Interviewer: The binder covers a surface of strands and neighbouring loops on a BRCT domain-containing protein from Ktedonobacteraceae.

The target sequence is: MSSGLVLYSSHDLTREELREVILQSGGALKPEVDEEEPGGLIDGKAHLWVSHVPCYDGVASDNEEELARLEQAKALIGGEFQTWLYIRLGREPGTQRLAVRFAYTCCQRWPCVVESEEPELFSCQDIERLFQEDGAFTGYGL

The starting minibinder, 65 residues long, is: MSKFLFFAFIAAAEITLREQGVPPENISQDAYDIVKAHKAELDKIPDDVKERFLDDFNDEADRAR

The two are predicted to dock like this:
């Protein structure tokens, strides 16, 4: 029932850039939990956890549908993956909106695509629309 | 296993490595290497157990205070 997202980018994000986009998305860092790593984001009661994953190449899967989806994601960002962010959403109201705002902030700086657990891919154009319309990545309302 | 479960195992391993004092610059790569090396064993875990792990792990996002 929990919602997880993966953000892919062709830009190789640094830890400093990740901290910047977290702050630019209107959230606050969670220093009591991630003092040494910028992995948490809050806005009121809404919480996200962002893990910077060093790579995911699909080598562990023979699933043709997953491999094709990864190629679609590369086409949407116009390049090879250099960044994988695993985003864990809490259950509090507003968490989906915070996730969309975070992804939109990344999209203003770098080519990105978001994949949901449905699965579904969201281009930066899709993400901008969700941001403007106060939408969500998944069908699970928060 | 799904990529979301794979990433969740990596994130959980990162927490453990941090608690063990692994330097922050090594945590993500070490976590990835550990989970990748054990993928076959993790794949044998029953699906309902892995789904419960994923639900519980993601629920903790609200309790990180």
């Amino acid at each position: 029932m929990s919602s997880g997202l993966v953000l892919y980018s062709s830009h190789d994000l640094t830890r400093e850039e990740l901290r910047e986009v977290i702050l630019q998305s209107g959230g606050a860092l969670k220093p009591e939990v991630d003092e040494e790593e910028p992995g948490g984001l809050i806005d009121g009661k809404a919480h996200l956890w962002v893990s910077h994953v060093p790579c995911y190449d699909g080598v562990a899967s023979d699933n043709e549908e997953e491999l094709a989806r990864l190629e679609q994601a590369k086409a949407l960002i116009g390049g090879e993956f250099q960044t994988w962010l695993y985003i864990r959403l809490g259950r509090e109201p507003g968490t989906q909106r915070l996730a969309v705002r975070f992804a939109y902030t990344c999209c203003q700086r770098w080519p990105c695509v978001v994949e949901s657990e449905e699965p579904e891919l969201f281009s930066c154009q899709d993400i901008e629309r969700l941001f403007q319309e106060d939408g969500a990545f998944t069908g699970y309302g928060l | 296993m799904s990529k979301f479960l794979f990433f969740a195992f990596i994130a959980a391993a990162e927490i453990t490595l941090r608690e063990q004092g692994v330097p922050p610059e090594n945590i993500s790569q070490d976590a990835y290497d550990i989970v990748k090396a054990h993928k076959a064993e993790l794949d044998k875990i029953p699906d309902d157990v892995k789904e419960r792990f994923l639900d519980d792990f993601n629920d903790e996002a609200d309790r990180a205070r």

How do they meet?

Designer: The binder lays three helices against a mix of hydrophobic and charged side chains. All structures and all shifts in binding described here are computed predictions, with no measurement to confirm them.

Interviewer: The first candidate changes the binder from T to I at position 16 and A to R at position 61. How does it fare?

Designer: It outperforms the start in silico, so both edits carry forward. Position 16, in helix 1, has no steady target contact before or after. In helix 3, R61 gives up alanine's packing and backbone hydrogen bond with target W49. Meanwhile, binder D62 picks up W49 and a salt bridge to target R88, which binder N58 also touches. Neither edit can take the credit alone.

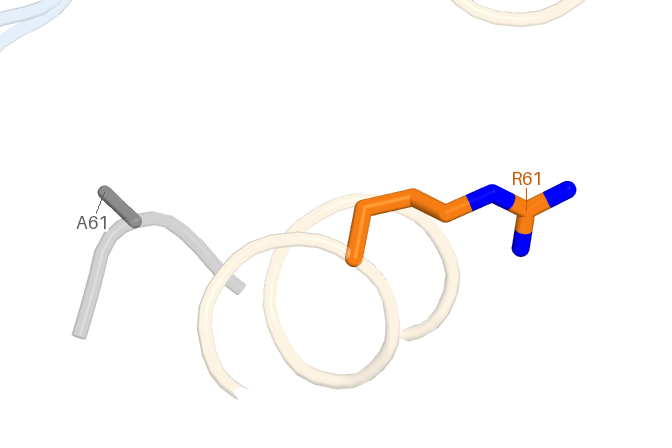
A to R at position 61, with the old binder overlaid on the new pose; old side chains are gray, new ones orange and target residues blue, though none is near enough to draw here. Throughout, dashed lines are the polar contacts of just the one model drawn; a bond that most other predictions lack is treated as absent in the text.

Interviewer: What about N to F at position 58?

Designer: This is a better predicted binder and becomes the best design so far. Both side chains rest against target R88, but an aromatic ring plausibly offers arginine's flat, charged group a better surface. Binder F6 and F7 also gain contact with target Y56.

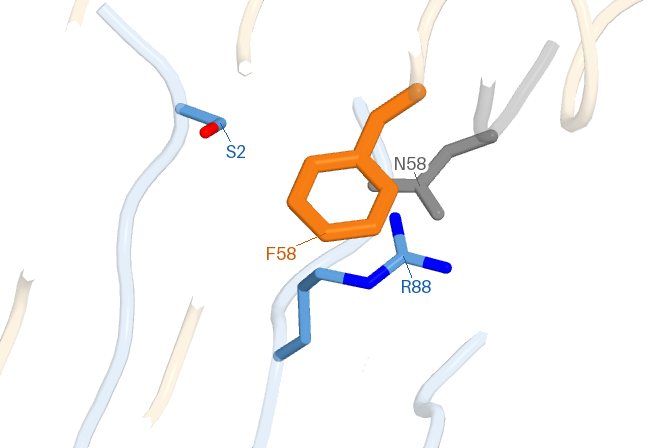
N to F at position 58, with target S2 and R88.

Interviewer: And S to L at position 28, with F to E at position 58?

Designer: The pair heavily underperforms the best design so far in silico. In helix 2, L28 lies against target H52, V53 and P54, a stretch serine only grazes. E58 swaps ring packing for a salt bridge with target R88. Binder A11, E14 and Y32 lose contacts elsewhere, and this candidate cannot separate the two edits' effects.

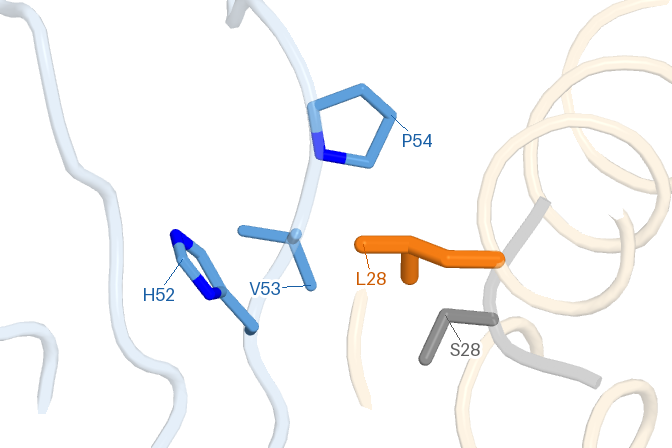
S to L at position 28, with target H52, V53 and P54.

Interviewer: What does Q to D at position 29 do?

Designer: Predicted binding is about level, and the edit is not kept. The shorter side chain only brushes target P54, where glutamine packs. Binder Y32 and K36 lose their polar links to target D57, suggesting those links contribute little.

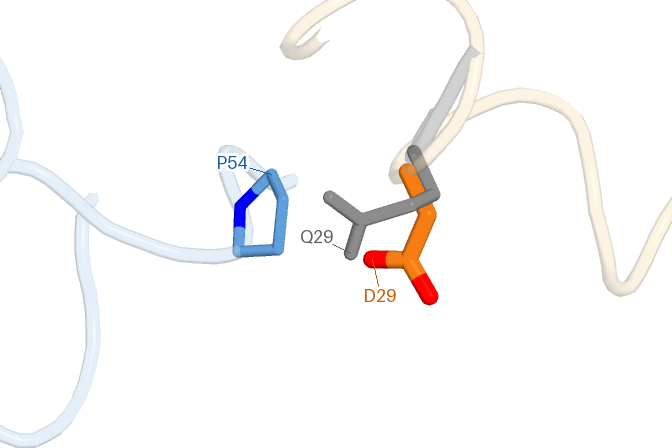
Q to D at position 29, beside target P54.

Interviewer: How about F to V at position 4, plus K to R at position 36?

Designer: That candidate is inferior by the score. F4, in helix 1, spans target G4, L5, V6, E115, S116 and E117, while valine reaches only G4 and E117. R36 drops lysine's salt bridge to target D57. Lost packing seems the likelier cause, since the previous candidate tolerates losing that bridge, but the edits come together.

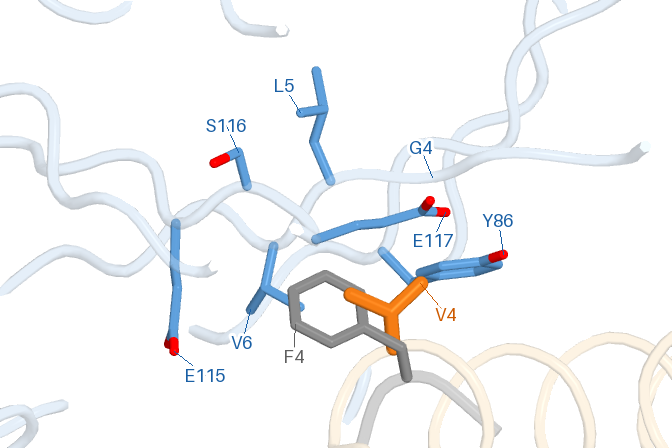
F to V at position 4, with target G4 to V6 and E115 to E117.

Interviewer: What happens with E to D at position 25?

Designer: It roughly ties in silico, so E25 stays. This helix 2 glutamate sits near the like charge of target E36, whereas aspartate forms a salt bridge with target R15. That looks favorable, and the contacts do not explain the tie.

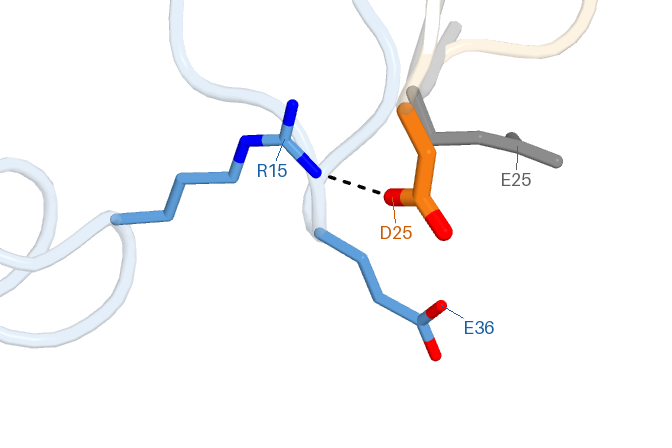
E to D at position 25, with target R15 and E36.

Interviewer: And F to Y at position 4, alongside F to W at position 58?

Designer: Together they make a far poorer predicted binder. Y4 retains most of phenylalanine's packing and adds hydrogen bonds to target E115 and S116, while W58 still lies against target R88. Burying a hydroxyl or fitting a larger ring may carry a cost, but the contacts establish neither explanation.

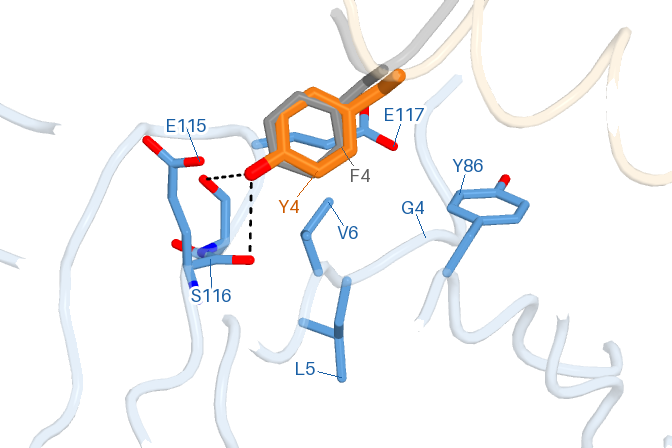
F to Y at position 4, with target G4 to V6 and E115 to E117.

Interviewer: What comes of A to S at position 11?

Designer: It is comparable by the score, and alanine remains. Serine preserves this helix 1 contact with target Y86 and adds a hydrogen bond to target R88. That bond may merely repay the cost of taking the hydroxyl out of water.

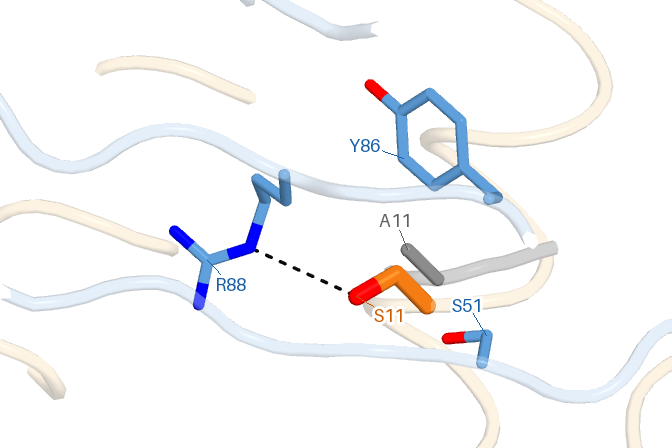
A to S at position 11, with target S51, Y86 and R88.

Interviewer: How does Y to N at position 32 compare?

Designer: Predicted binding hardly moves, so tyrosine stays. From helix 2, it touches target P54 and C55 and hydrogen bonds to D57. Asparagine keeps only the P54 contact, which suggests the ring is dispensable along this loop.

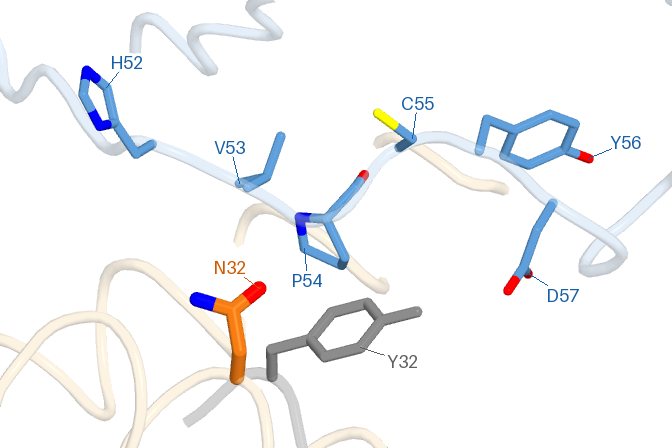
Y to N at position 32, with target residues H52 to D57.

Interviewer: And F to D at position 58?

Designer: It underperforms in silico by a wide margin. Aspartate still touches target R88 and adds a salt bridge, while binder D62 loses its own bridge to R88 and its contact with target W49. A small, strongly hydrated acid apparently cannot replace the ring. The earlier glutamate here may share that problem.

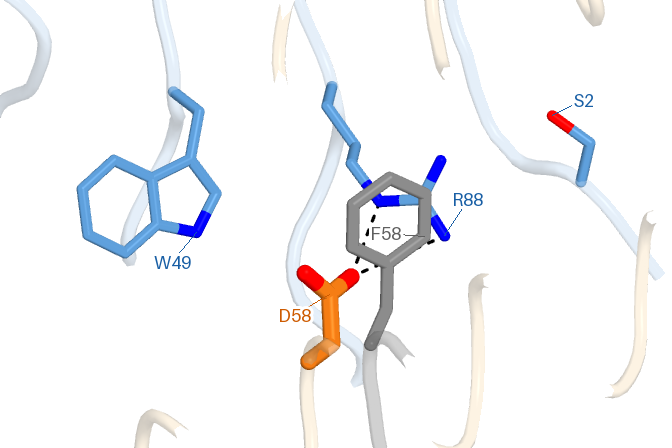
F to D at position 58, with target S2, W49 and R88.

Interviewer: What about Q to L at position 29, with D to I at position 62?

Designer: The result is a poorer predicted binder. L29 loses glutamine's contact with target P54. I62 keeps target W49 and adds K30, I42 and H47, but cannot form the salt bridge to R88. The binder also shifts on the target, and neither edit can be singled out.

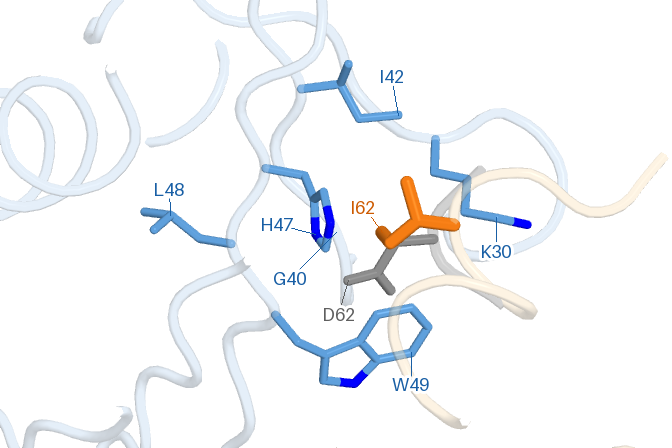
D to I at position 62, with the old binder overlaid on the new pose, near target K30, I42, H47 and W49.

Interviewer: Take F to W at position 7 and R to W at position 18. What follows?

Designer: This candidate is far inferior by the score. F7 nestles among target V6, V53, Y56 and Y86; tryptophan loses V6 and Y56 and gains W84. Further along helix 1, W18 forfeits arginine's salt bridge to target E37. The pose moves, perhaps from the added bulk, though either edit could be responsible.

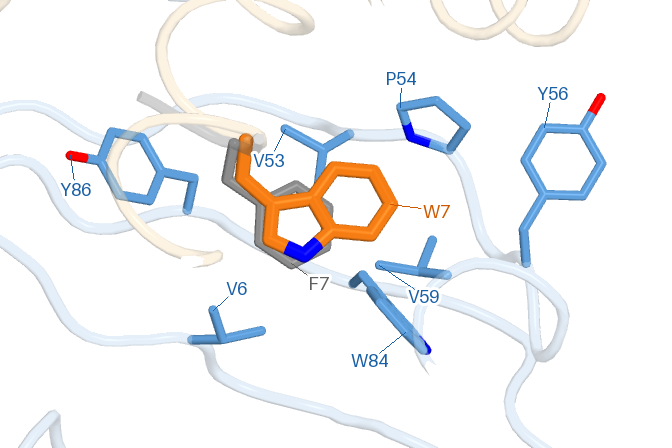
F to W at position 7, with target V6, V53, Y56, W84 and Y86.

Interviewer: How does K to S at position 3 fare?

Designer: It underperforms in silico. Lysine forms salt bridges with target E66 and E115 and a hydrogen bond with Y8. Serine hydrogen bonds to target Y56 and E66 instead, but this acidic patch probably prefers lysine's reach and positive charge.

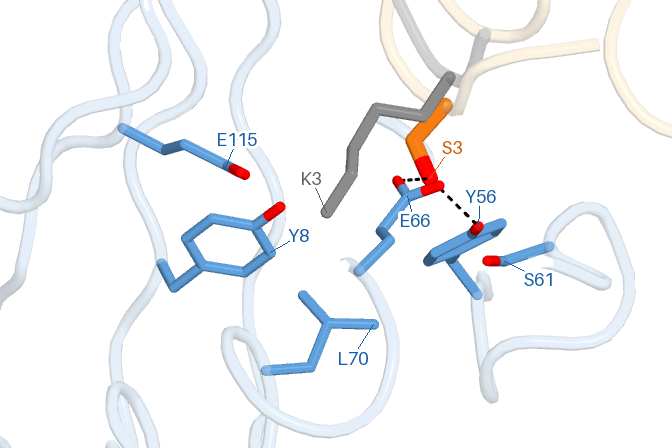
K to S at position 3, with target Y8, Y56, E66 and E115.

Interviewer: And F to R at position 4?

Designer: Arginine gives a poorer predicted binder. It hydrogen bonds to the backbone of target G4 and touches E117, but the ring's broad packing is gone. Despite the nearby glutamates, a positive charge does not seem to compensate.

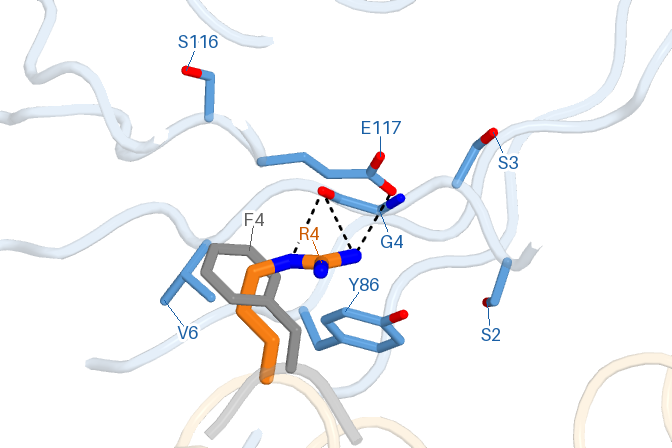
F to R at position 4, with target G4, V6, S116 and E117.

Interviewer: What about F to I at position 4?

Designer: It is inferior by the score. Of phenylalanine's target partners, isoleucine retains only E117. Hydrophobicity alone therefore seems insufficient, and the ring's length and flat shape probably matter.

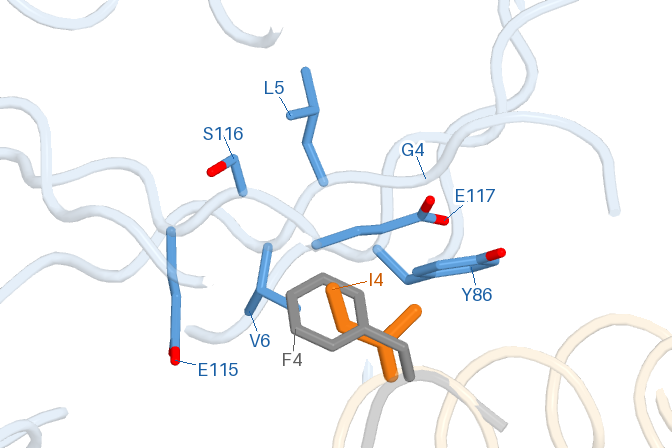
F to I at position 4, with target G4 to V6 and E115 to E117.

Interviewer: What does R to A at position 61 do?

Designer: Restoring alanine outperforms the best design so far in silico, and the edit is kept. Arginine has no lasting target contact, and alanine only skims target W49, so the benefit may be indirect. Binder I15 now reaches W49, binder F6 meets target V59, and binder D55 takes over the salt bridge to target R88 from binder D62.

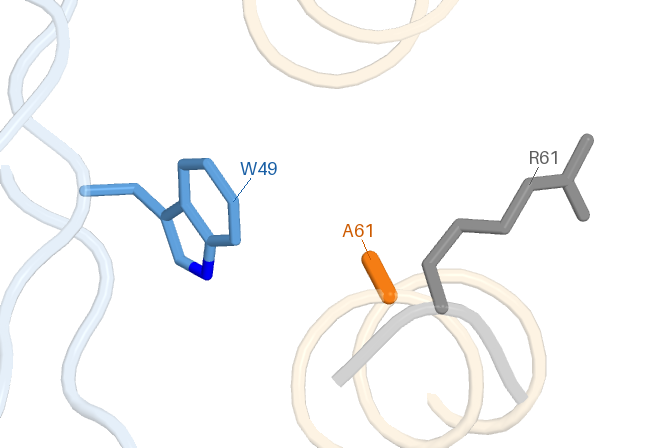
R to A at position 61, beside target W49.

Interviewer: How about P to V at position 24?

Designer: This is a poorer predicted binder. Proline, in helix 2, rests on target D34, while valine meets E37 instead. Binder I15 and F58 lose target W49, and the R88 salt bridge passes back from binder D55 to D62. Proline's rigidity may help position the helices.

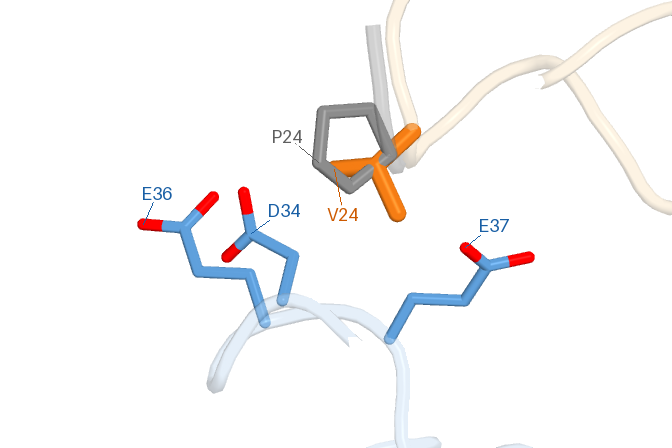
P to V at position 24, with target D34, E36 and E37.

Interviewer: And I to E at position 27?

Designer: The candidate underperforms in silico. Isoleucine makes only glancing contact with target E37, and glutamate puts a negative charge beside it, probably causing repulsion. Binder I15, P24 and D55 also lose their respective links to target W49, D34 and R88.

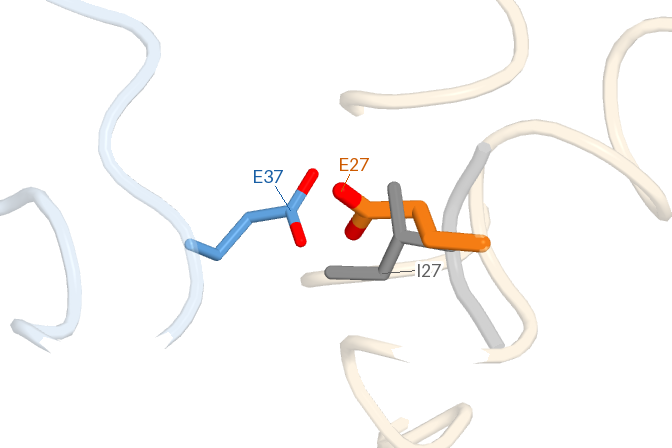
I to E at position 27, beside target E37.

Interviewer: Which design is best overall?

Designer: The one carrying T to I at position 16 and N to F at position 58, with alanine restored at 61. It is a far better predicted binder than the start, and its interface is modelled with confidence.

Its sequence is: MSKFLFFAFIAAAEIILREQGVPPENISQDAYDIVKAHKAELDKIPDDVKERFLDDFFDEADRAR

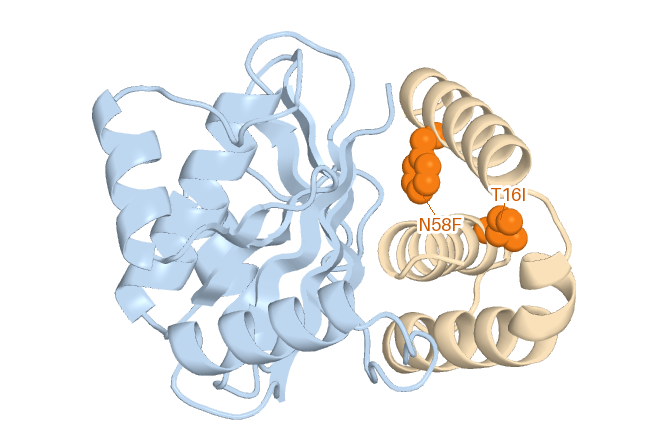
The final complex, with the target pale blue, the binder pale orange and side chains that differ from the start as orange spheres.

Interviewer: What does this target want from a binder?

Designer: In helix 1, the predictions favor a long, positive K3 for target E66 and E115, and phenylalanine at position 4 across the strands bearing target V6 and S116. F7 fills the hydrophobic patch by target V53, Y56 and Y86, though its only replacement comes in a paired edit. In helix 3, they favor phenylalanine at 58 against target W49 and R88, and a small alanine over arginine at 61. I16 accompanies the gains, but its own effect is never isolated.

Helix 2 appears to prefer proline at 24, while tolerating aspartate at 25 or 29 and asparagine at 32. The predictions argue against acids at 27 and 58, against removing the ring at 4 and, less certainly, against enlarging the rings at 4, 7 and 58. On this surface, they favor preserving well-fitted aromatic packing over trading it for an extra hydrogen bond or salt bridge.